# Reading a Helical Binder Against a NifU C-Terminal Domain

The target is the C-terminal domain-containing NifU protein of the NIF iron-sulfur cluster assembly system, from Eubacteriales. NifU proteins help build iron-sulfur clusters.

Target sequence: MNFMTEIERVLDERVRPALAVHNGNIRVESFEDGILRVRLLGQCGNCPSALDTTQELVASELEAALPQVKQVSLVTGVSDELLEQARAFLHIRA

The site combines several surfaces. One target helix offers acidic Asp52, Glu56 and Glu63 alongside Gln55 and Ala59. Another offers greasy Leu82, Ala86, Phe89 and Leu90. Between them lie strand residues such as Ile35, Arg37 and Ser73, and a loop running from Val75 to Ser79.

The binder is an 87-residue minibinder that meets this site with its helices 2 and 3.

Starting binder sequence: SMQYFLDEFDRLMREAEKKIEGGASSRLRFRMLAKAARQELINFIESHLPHVKTAKQMRRLKLMASDKLAALSKLMKEFVAELNKQQ

Structure prediction before any mutation:
Amino acid sequence: MNFMTEIERVLDERVRPALAVHNGNIRVESFEDGILRVRLLGQCGNCPSALDTTQELVASELEAALPQVKQVSLVTGVSDELLEQARAFLHIRA
Amino acid sequence: SMQYFLDEFDRLMREAEKKIEGGASSRLRFRMLAKAARQELINFIESHLPHVKTAKQMRRLKLMASDKLAALSKLMKEFVAELNKQQ
Repeated sequence: MNFMTEIERVLDERVRPALAVHNGNIRVESFEDGILRVRLLGQCGNCPSALDTTQELVASELEAALPQVKQVSLVTGVSDELLEQARAFLHIRA
Repeated sequence: SMQYFLDEFDRLMREAEKKIEGGASSRLRFRMLAKAARQELINFIESHLPHVKTAKQMRRLKLMASDKLAALSKLMKEFVAELNKQQ
């Protein structure tokens, strides 16, 4: 059985229902060296006051169900504002 | 400490700037974007740090800060590549 399939099953059963209440979802970005990196999607990714609570829920559910998951990192990447600034600086020459 | 991440960002930006092939305009645009990226890293750390109460939460914040640093560094390297394509 693919371990990624087990991660998705736990997310579907224990995490995604709670996120769906707020029109949110979660995407697995990677799993390496016991570190599971995930990204929040939808409205829950846009709610700063909920981020800490959501991170704790995701980490607790995955670490409890899957001993191979040693840490969970909620990745945020680069802000849309910074990406737009980068494009603007490049557009000046283009 | 959280200063570690800012120092590492600054080191990575010095290395990325060396790879700029263009002149003063390219370097100015790089430095302006790097300043904005640095502020985003500061804002990220400062917004989460007051909520850290346990050692486990601190370790998680450091992991997230490391991932944020890597994402910002990647953007800056890609920006240099795009600047150089315009040459």

Both the structures and the verdicts below come from computer models of target and binder together, not from experiments, so whether any of these designs really binds is unknown. Each mutant is compared with the working design, meaning the best one so far, and replaces it only if it is predicted to be better.

## 1. Glu40→Trp

With the swap Glu40→Trp on binder helix 2, binding to the target is presumably reduced, and the working design stays. Glu40 hydrogen-bonds to target Ser79, at both its side chain and its backbone. Trp40 packs on Gly77, Val78, Ser79 and Leu82 instead, but makes no hydrogen bond. Probably the added greasy contact does not repay the lost polar ones.

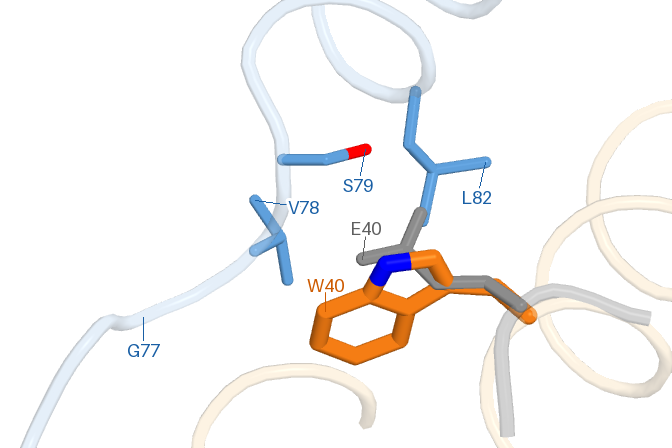
Glu40→Trp in close-up, with the old side chain gray, the new one orange, and target residues Gly77, Val78, Ser79 and Leu82 blue. In every panel, a dashed line is a polar contact in that particular model; the text goes by what most predictions agree on, which may be fewer bonds.

## 2. Glu82→Asp and Gln87→Lys

In terms of binding the target, Glu82→Asp with Gln87→Lys presumably leaves the binder on par with the working design, which is kept. Residue 82, late in helix 3, packs on target Leu90 before and after. Residue 87, in the loop beyond, has no steady target contact either way. Asp keeps the negative charge of Glu on a shorter side chain, which likely explains why little changes there.

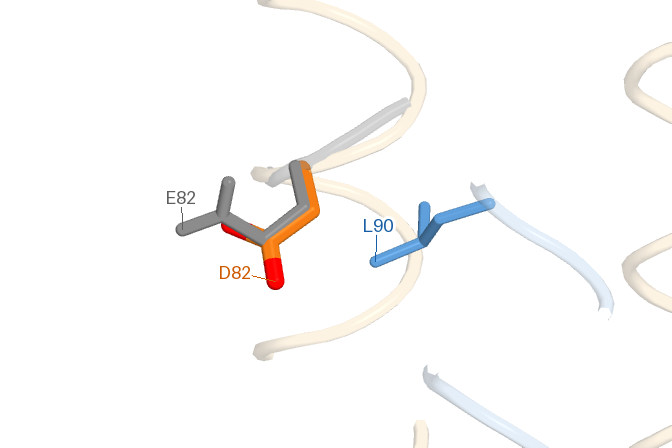
Glu82→Asp in close-up, beside target Leu90.

## 3. His48→Arg

Carrying His48→Arg on helix 2, the predicted complex appears more stable than the working design, so this mutant becomes the new one. The contacts do not show why. His48 only grazes target Asp52, and Arg48 only grazes Leu51. A positive charge near an acidic patch could help, but no salt bridge appears in this model.

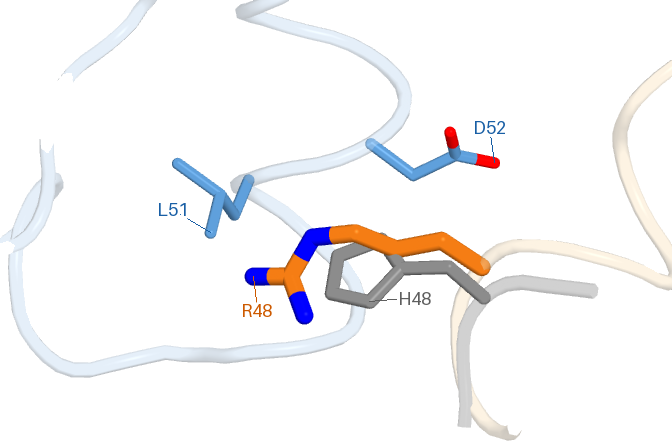
His48→Arg in close-up, with target residues Leu51 and Asp52.

## 4. Leu33→Lys and Leu83→Val

With Leu33→Lys and Leu83→Val applied, binding to the target is presumably much reduced, and the working design stays. Leu33, on helix 2, packs on target Leu82, Gln85, Ala86 and Phe89, while Leu83, on helix 3, packs on Leu90. The model cannot place the mutant reliably, so its new contacts cannot be read. A charged Lys in a greasy pocket is a plausible cause, but the pair does not separate the two swaps.

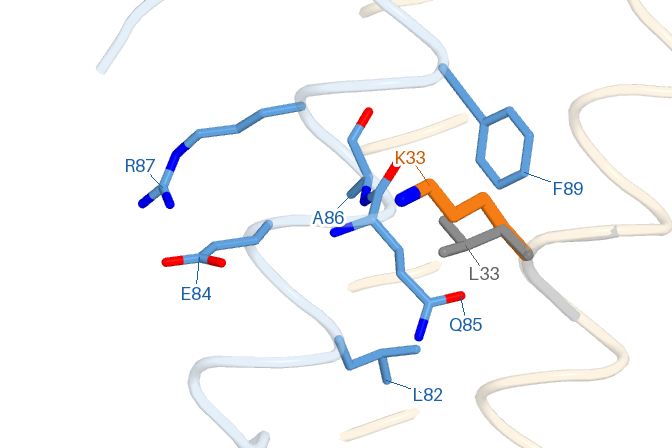
Leu33→Lys, with the mutant laid onto the earlier design's pose, near target Leu82, Glu84, Gln85, Ala86, Arg87 and Phe89.

## 5. Ala36→Glu

In terms of binding the target, Ala36→Glu presumably makes a binder on par with the working design, which is kept. Ala36, on helix 2, lightly touches target Leu82 and Gln85; Glu36 lightly touches Leu82 alone. A position with so little contact probably has little to lose.

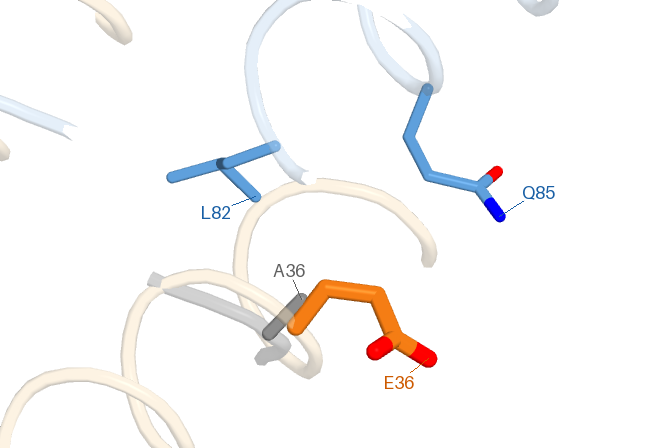
Ala36→Glu in close-up, with target residues Leu82 and Gln85.

## 6. Asp67→Phe and Leu72→Val

Carrying Asp67→Phe and Leu72→Val, both on helix 3, the predicted complex appears far less stable than the working design, which stays. Asp67 forms a salt bridge with target Arg37 and a hydrogen bond to Ser73. Phe67 keeps only packing on Ser73, and an uncharged ring cannot pair with Arg37. Val72 packs on Val78, where Leu72 merely brushes Val78 and Leu82. The lost salt bridge is the likelier culprit, though the swaps are not tested apart.

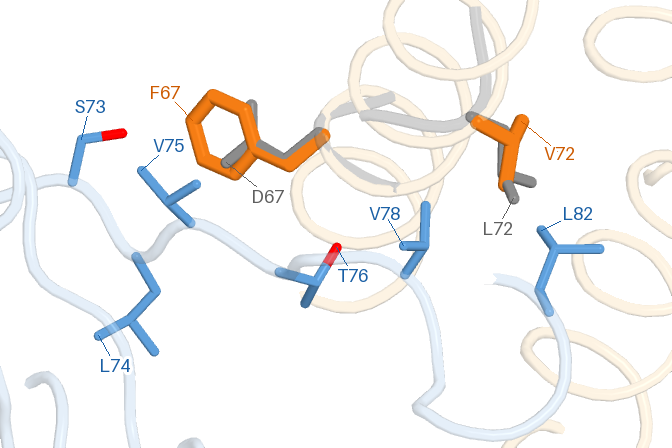
Asp67→Phe and Leu72→Val, with the old binder laid onto the new pose, near target Ser73, Leu74, Val75, Thr76, Val78 and Leu82.

## 7. Lys62→Ala

With Lys62→Ala applied, binding to the target is presumably maintained, and the working design stays. Residue 62 is on helix 3 but has no steady target contact as Lys or as Ala. Removing a long charged side chain that touches nothing on the target would be expected to matter little.

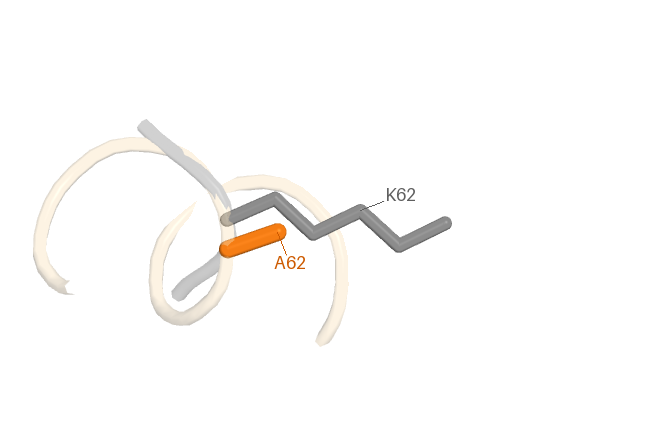
Lys62→Ala in close-up, where no target residue is close enough to be drawn.

## 8. His51→Thr and Arg60→Lys

In terms of binding the target, His51→Thr with Arg60→Lys presumably makes the binder far inferior to the working design, which is kept. His51, on helix 2, packs on target Asp52; Thr51 has no steady contact. Arg60, on helix 3, packs on Gln55 and Ala59 and forms salt bridges with Glu56 and Glu63. Lys60 is also positive, yet it only grazes Gln55, Ala59 and Gln71, with no salt bridge. Charge alone seems not to replace Arg here, although His51→Thr may share the blame.

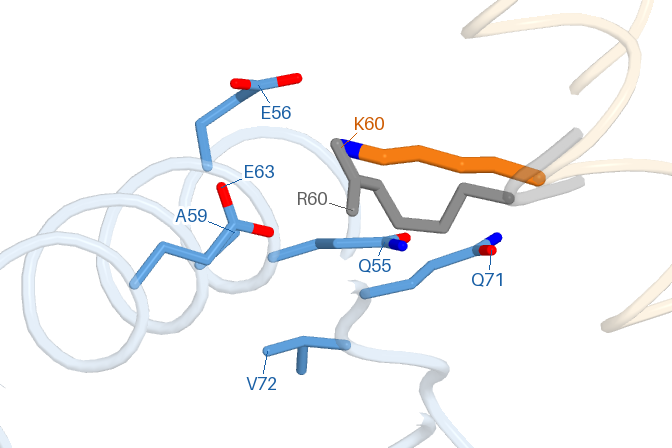
Arg60→Lys in close-up, with target residues Gln55, Glu56, Ala59, Glu63, Gln71 and Val72.

## 9. Arg60→Gln

Carrying Arg60→Gln, the predicted complex appears less stable than the working design, which stays. This swap tests position 60 alone. Gln60 gains a hydrogen bond to the backbone of target Val72 but loses the packing on Gln55 and Ala59 and the salt bridges with Glu56 and Glu63. A neutral side chain cannot pair with those acids, which probably accounts for the drop.

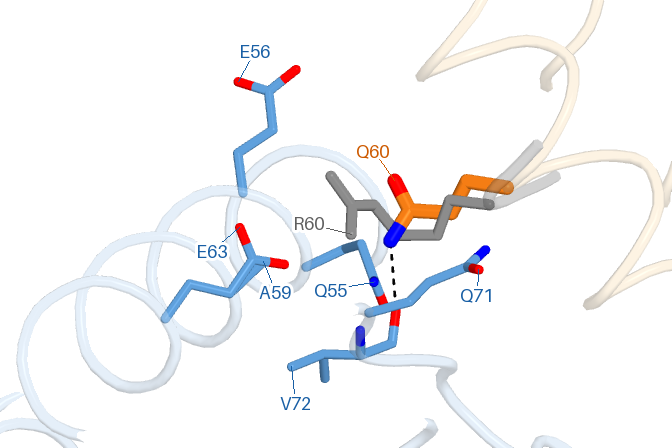
Arg60→Gln in close-up, with target residues Gln55, Glu56, Ala59, Glu63, Gln71 and Val72.

## 10. Leu72→Phe

With Leu72→Phe applied, binding to the target is presumably reduced, and the working design stays. Leu72 brushes target Val78 and Leu82; the larger Phe72 packs on both. On contacts alone this looks like a gain, so they do not explain the result. One small sign of disturbance is that binder Asp67 no longer packs on Val75.

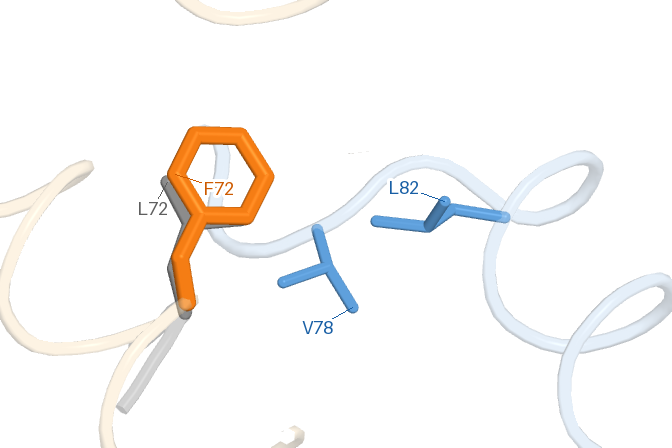
Leu72→Phe in close-up, with target residues Val78 and Leu82.

## 11. Leu33→Arg

In terms of binding the target, Leu33→Arg presumably makes the binder far inferior to the working design, which is kept. Leu33 sits against target Leu82, Gln85, Ala86 and Phe89. With Arg there, the model finds no dependable placement for the binder. This swap stands alone, so the loss belongs to position 33, probably because a charged side chain suits that greasy surface poorly.

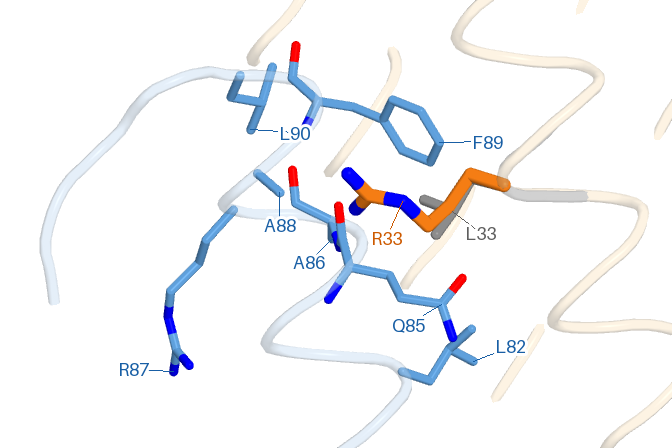
Leu33→Arg, with the mutant laid onto the earlier design's pose, near target Leu82, Gln85, Ala86, Arg87, Ala88, Phe89 and Leu90.

## 12. Arg60→Tyr and Ala71→Asn

Carrying Arg60→Tyr and Ala71→Asn, both on helix 3, the predicted complex appears far less stable than the working design, which stays. Tyr60 still packs on target Gln55 and Ala59, but the salt bridges with Glu56 and Glu63 are gone. Asn71 packs on Gly77 just as Ala71 does. Losing the charge at position 60 is a reasonable suspect, but the polar Asn cannot be cleared.

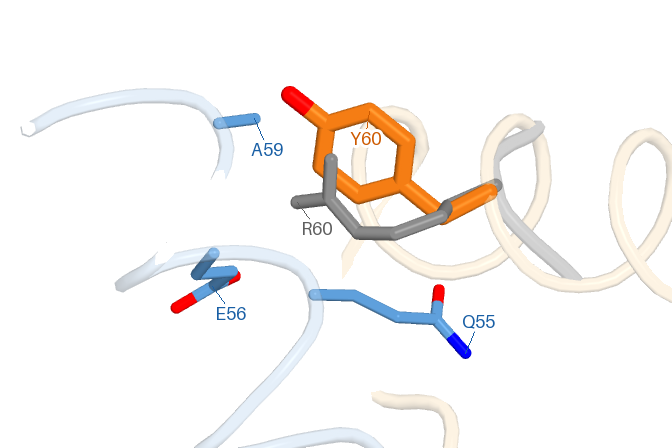
Arg60→Tyr, with the old binder laid onto the new pose, near target Gln55, Glu56 and Ala59.

## 13. Glu40→Phe and Leu72→Val

With Glu40→Phe and Leu72→Val applied, binding to the target is presumably much reduced, and the working design stays. Phe40 packs on target Val78, Ser79 and Leu82 but loses Glu40's hydrogen bonds to Ser79. Val72 brushes Val78 and Leu82, as Leu72 does. The missing hydrogen bonds probably contribute, as Trp at position 40 also suggests, but the shares of the two swaps stay unknown.

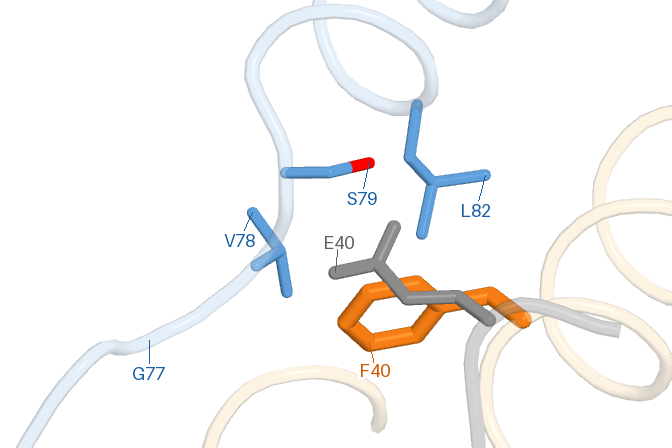
Glu40→Phe in close-up, with target residues Gly77, Val78, Ser79 and Leu82.

## 14. Lys56→Ala and Leu75→Asn

In terms of binding the target, Lys56→Ala with Leu75→Asn presumably makes the binder far inferior to the working design, which is kept. Both residues are on helix 3. Lys56 forms a salt bridge with target Glu63, and Leu75 packs on Val78 and Leu82. The mutant has no trustworthy modeled position. Ala removes a charge and Asn puts polarity against greasy residues; either or both could be responsible.

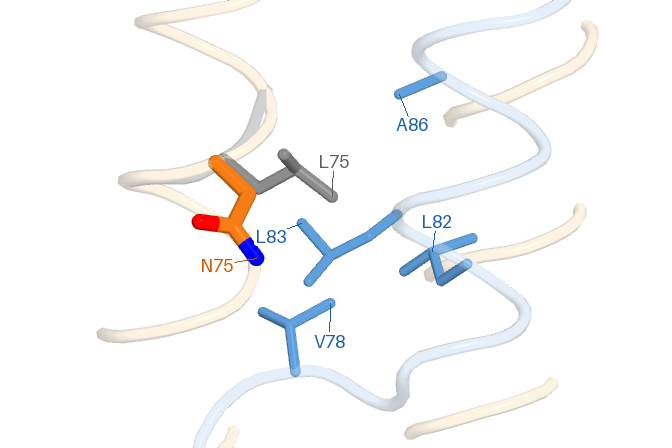
Leu75→Asn, with the mutant laid onto the earlier design's pose, near target Val78, Leu82, Leu83 and Ala86.

## 15. Met64→Leu

Carrying Met64→Leu on helix 3, the predicted complex appears far less stable than the working design, which stays. Met64 packs on target Gln55, Ser73 and Leu74; Leu64 keeps only Leu74. Nearby, Arg60 loses its salt bridge with Glu56. Leu is as greasy as Met but shorter, so reach is probably what is missing.

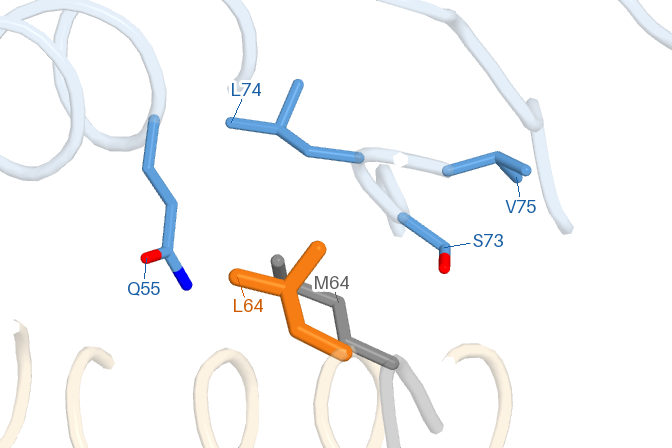
Met64→Leu in close-up, with target residues Gln55, Ser73, Leu74 and Val75.

## 16. Lys56→Trp and Lys68→Gln

With Lys56→Trp and Lys68→Gln applied, binding to the target is presumably much reduced, and the working design stays. Gln68 keeps the hydrogen bonds of Lys68 to target Thr76 and the backbone of Gly77. Trp56 only grazes Asp52 and Glu56, and the salt bridge with Glu63 is lost. Arg60's salt bridges vanish too. The contacts point toward position 56, where an uncharged ring replaces a positive charge, without proving it.

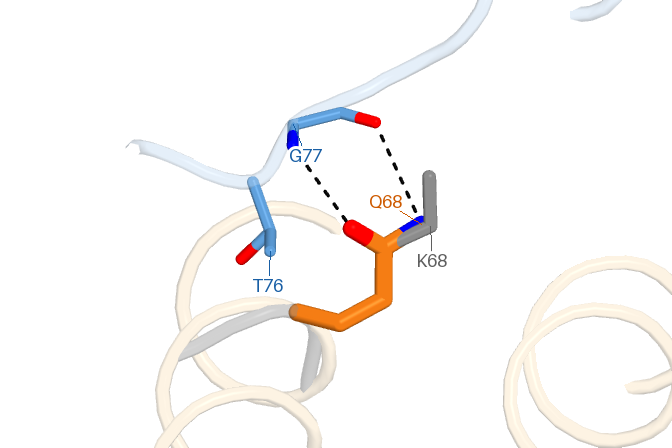
Lys68→Gln, with the old binder laid onto the new pose, near target Thr76 and Gly77.

## 17. Ser25→Glu

In terms of binding the target, Ser25→Glu presumably makes a binder on par with the working design, which is kept. Residue 25, early in helix 2, has no steady target contact before or after. A new charge this far from the target probably has little to act on.

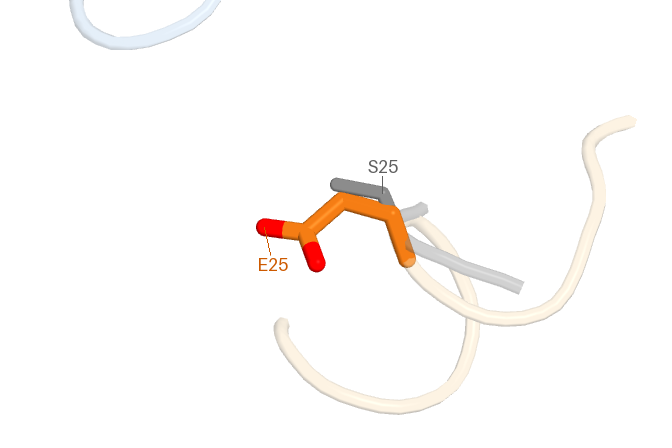
Ser25→Glu in close-up, where no target residue is close enough to be drawn.

## 18. Ala36→Leu and Leu75→Phe

Carrying Ala36→Leu and Leu75→Phe, the predicted complex appears more stable than the working design, so this mutant becomes the new one. Leu36 packs on target Gln85, which Ala36 only touches. Phe75 keeps Leu75's packing on Val78 and Leu82 and adds Leu83 and Ala86. Larger greasy side chains probably cover this surface better, but the gain cannot be divided between the swaps.

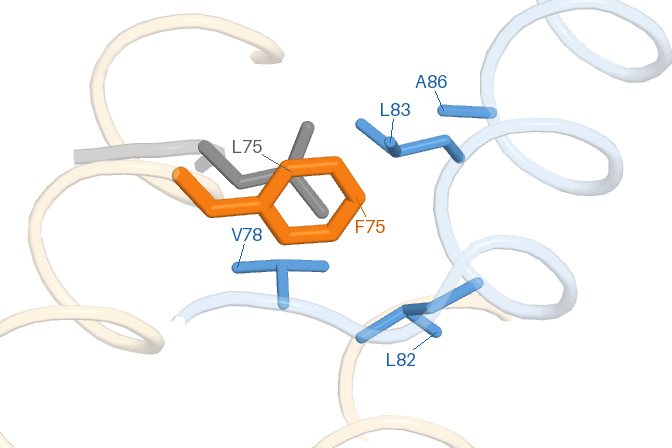
Leu75→Phe in close-up, with target residues Val78, Leu82, Leu83 and Ala86.

## 19. Leu33→Asp and Arg60→Trp

With Leu33→Asp and Arg60→Trp applied, binding to the target is presumably much reduced, and the working design stays. The model again cannot settle on a position for the binder. Asp33 would set a negative charge against the greasy patch around Leu82 and Phe89, and Trp60 cannot form salt bridges with Glu56 and Glu63. Either could do harm, and this pair does not say which matters more.

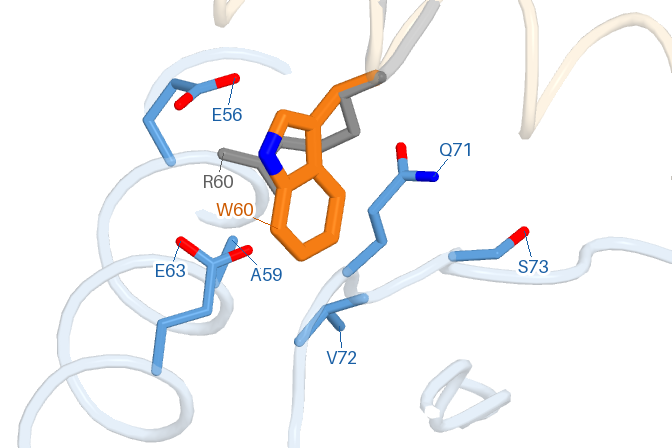
Arg60→Trp, with the mutant laid onto the earlier design's pose, near target Glu56, Ala59, Glu63, Gln71, Val72 and Ser73.

## The final design

The best design overall is the mutant from trial 18. It carries His48→Arg, Ala36→Leu and Leu75→Phe, and is predicted to bind far better than the starting design.

Final binder sequence: SMQYFLDEFDRLMREAEKKIEGGASSRLRFRMLAKLARQELINFIESRLPHVKTAKQMRRLKLMASDKLAALSKFMKEFVAELNKQQ

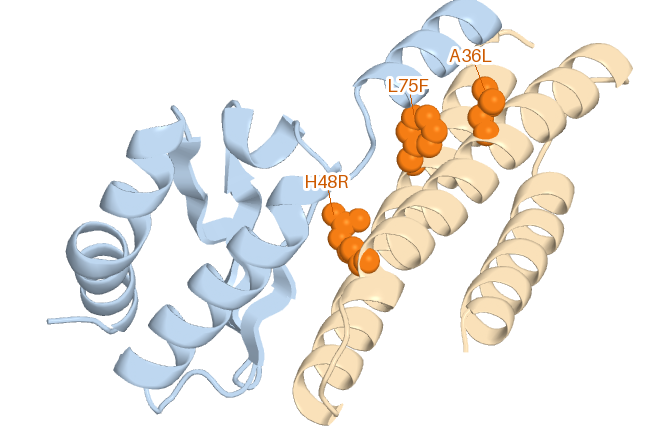
The whole final complex, with the target pale blue, the binder pale orange, and the side chains that differ from the start as orange spheres.

## What this target wants from a binder

The predictions favor a greasy face against the target helix from Leu82 to Leu90. Position 33 should stay Leu: Arg alone does great harm, and Lys and Asp fare as badly in pairs. Position 75 seems to want a large greasy side chain, with Phe the best seen, though it arrived together with Leu36. At position 64, Met is favored over the shorter Leu.

Around that face, specific polar partners matter. Arg60 suits target Glu56 and Glu63, and none of the Lys, Gln, Tyr or Trp mutants matches it. Glu40 suits Ser79 better than an aromatic ring does. Asp67 opposite Arg37 and Lys56 opposite Glu63 look worth keeping, though their swaps were only tried in pairs. Arg48 is favored for reasons the contacts leave open.

Positions 25 and 62 tolerate change but offer little to gain. What to avoid is charge against the Leu82 and Phe89 patch, the loss of a salt bridge for the sake of packing, and the assumption that more contact means better binding: Phe72 packs more than Leu72 and is still predicted to be worse.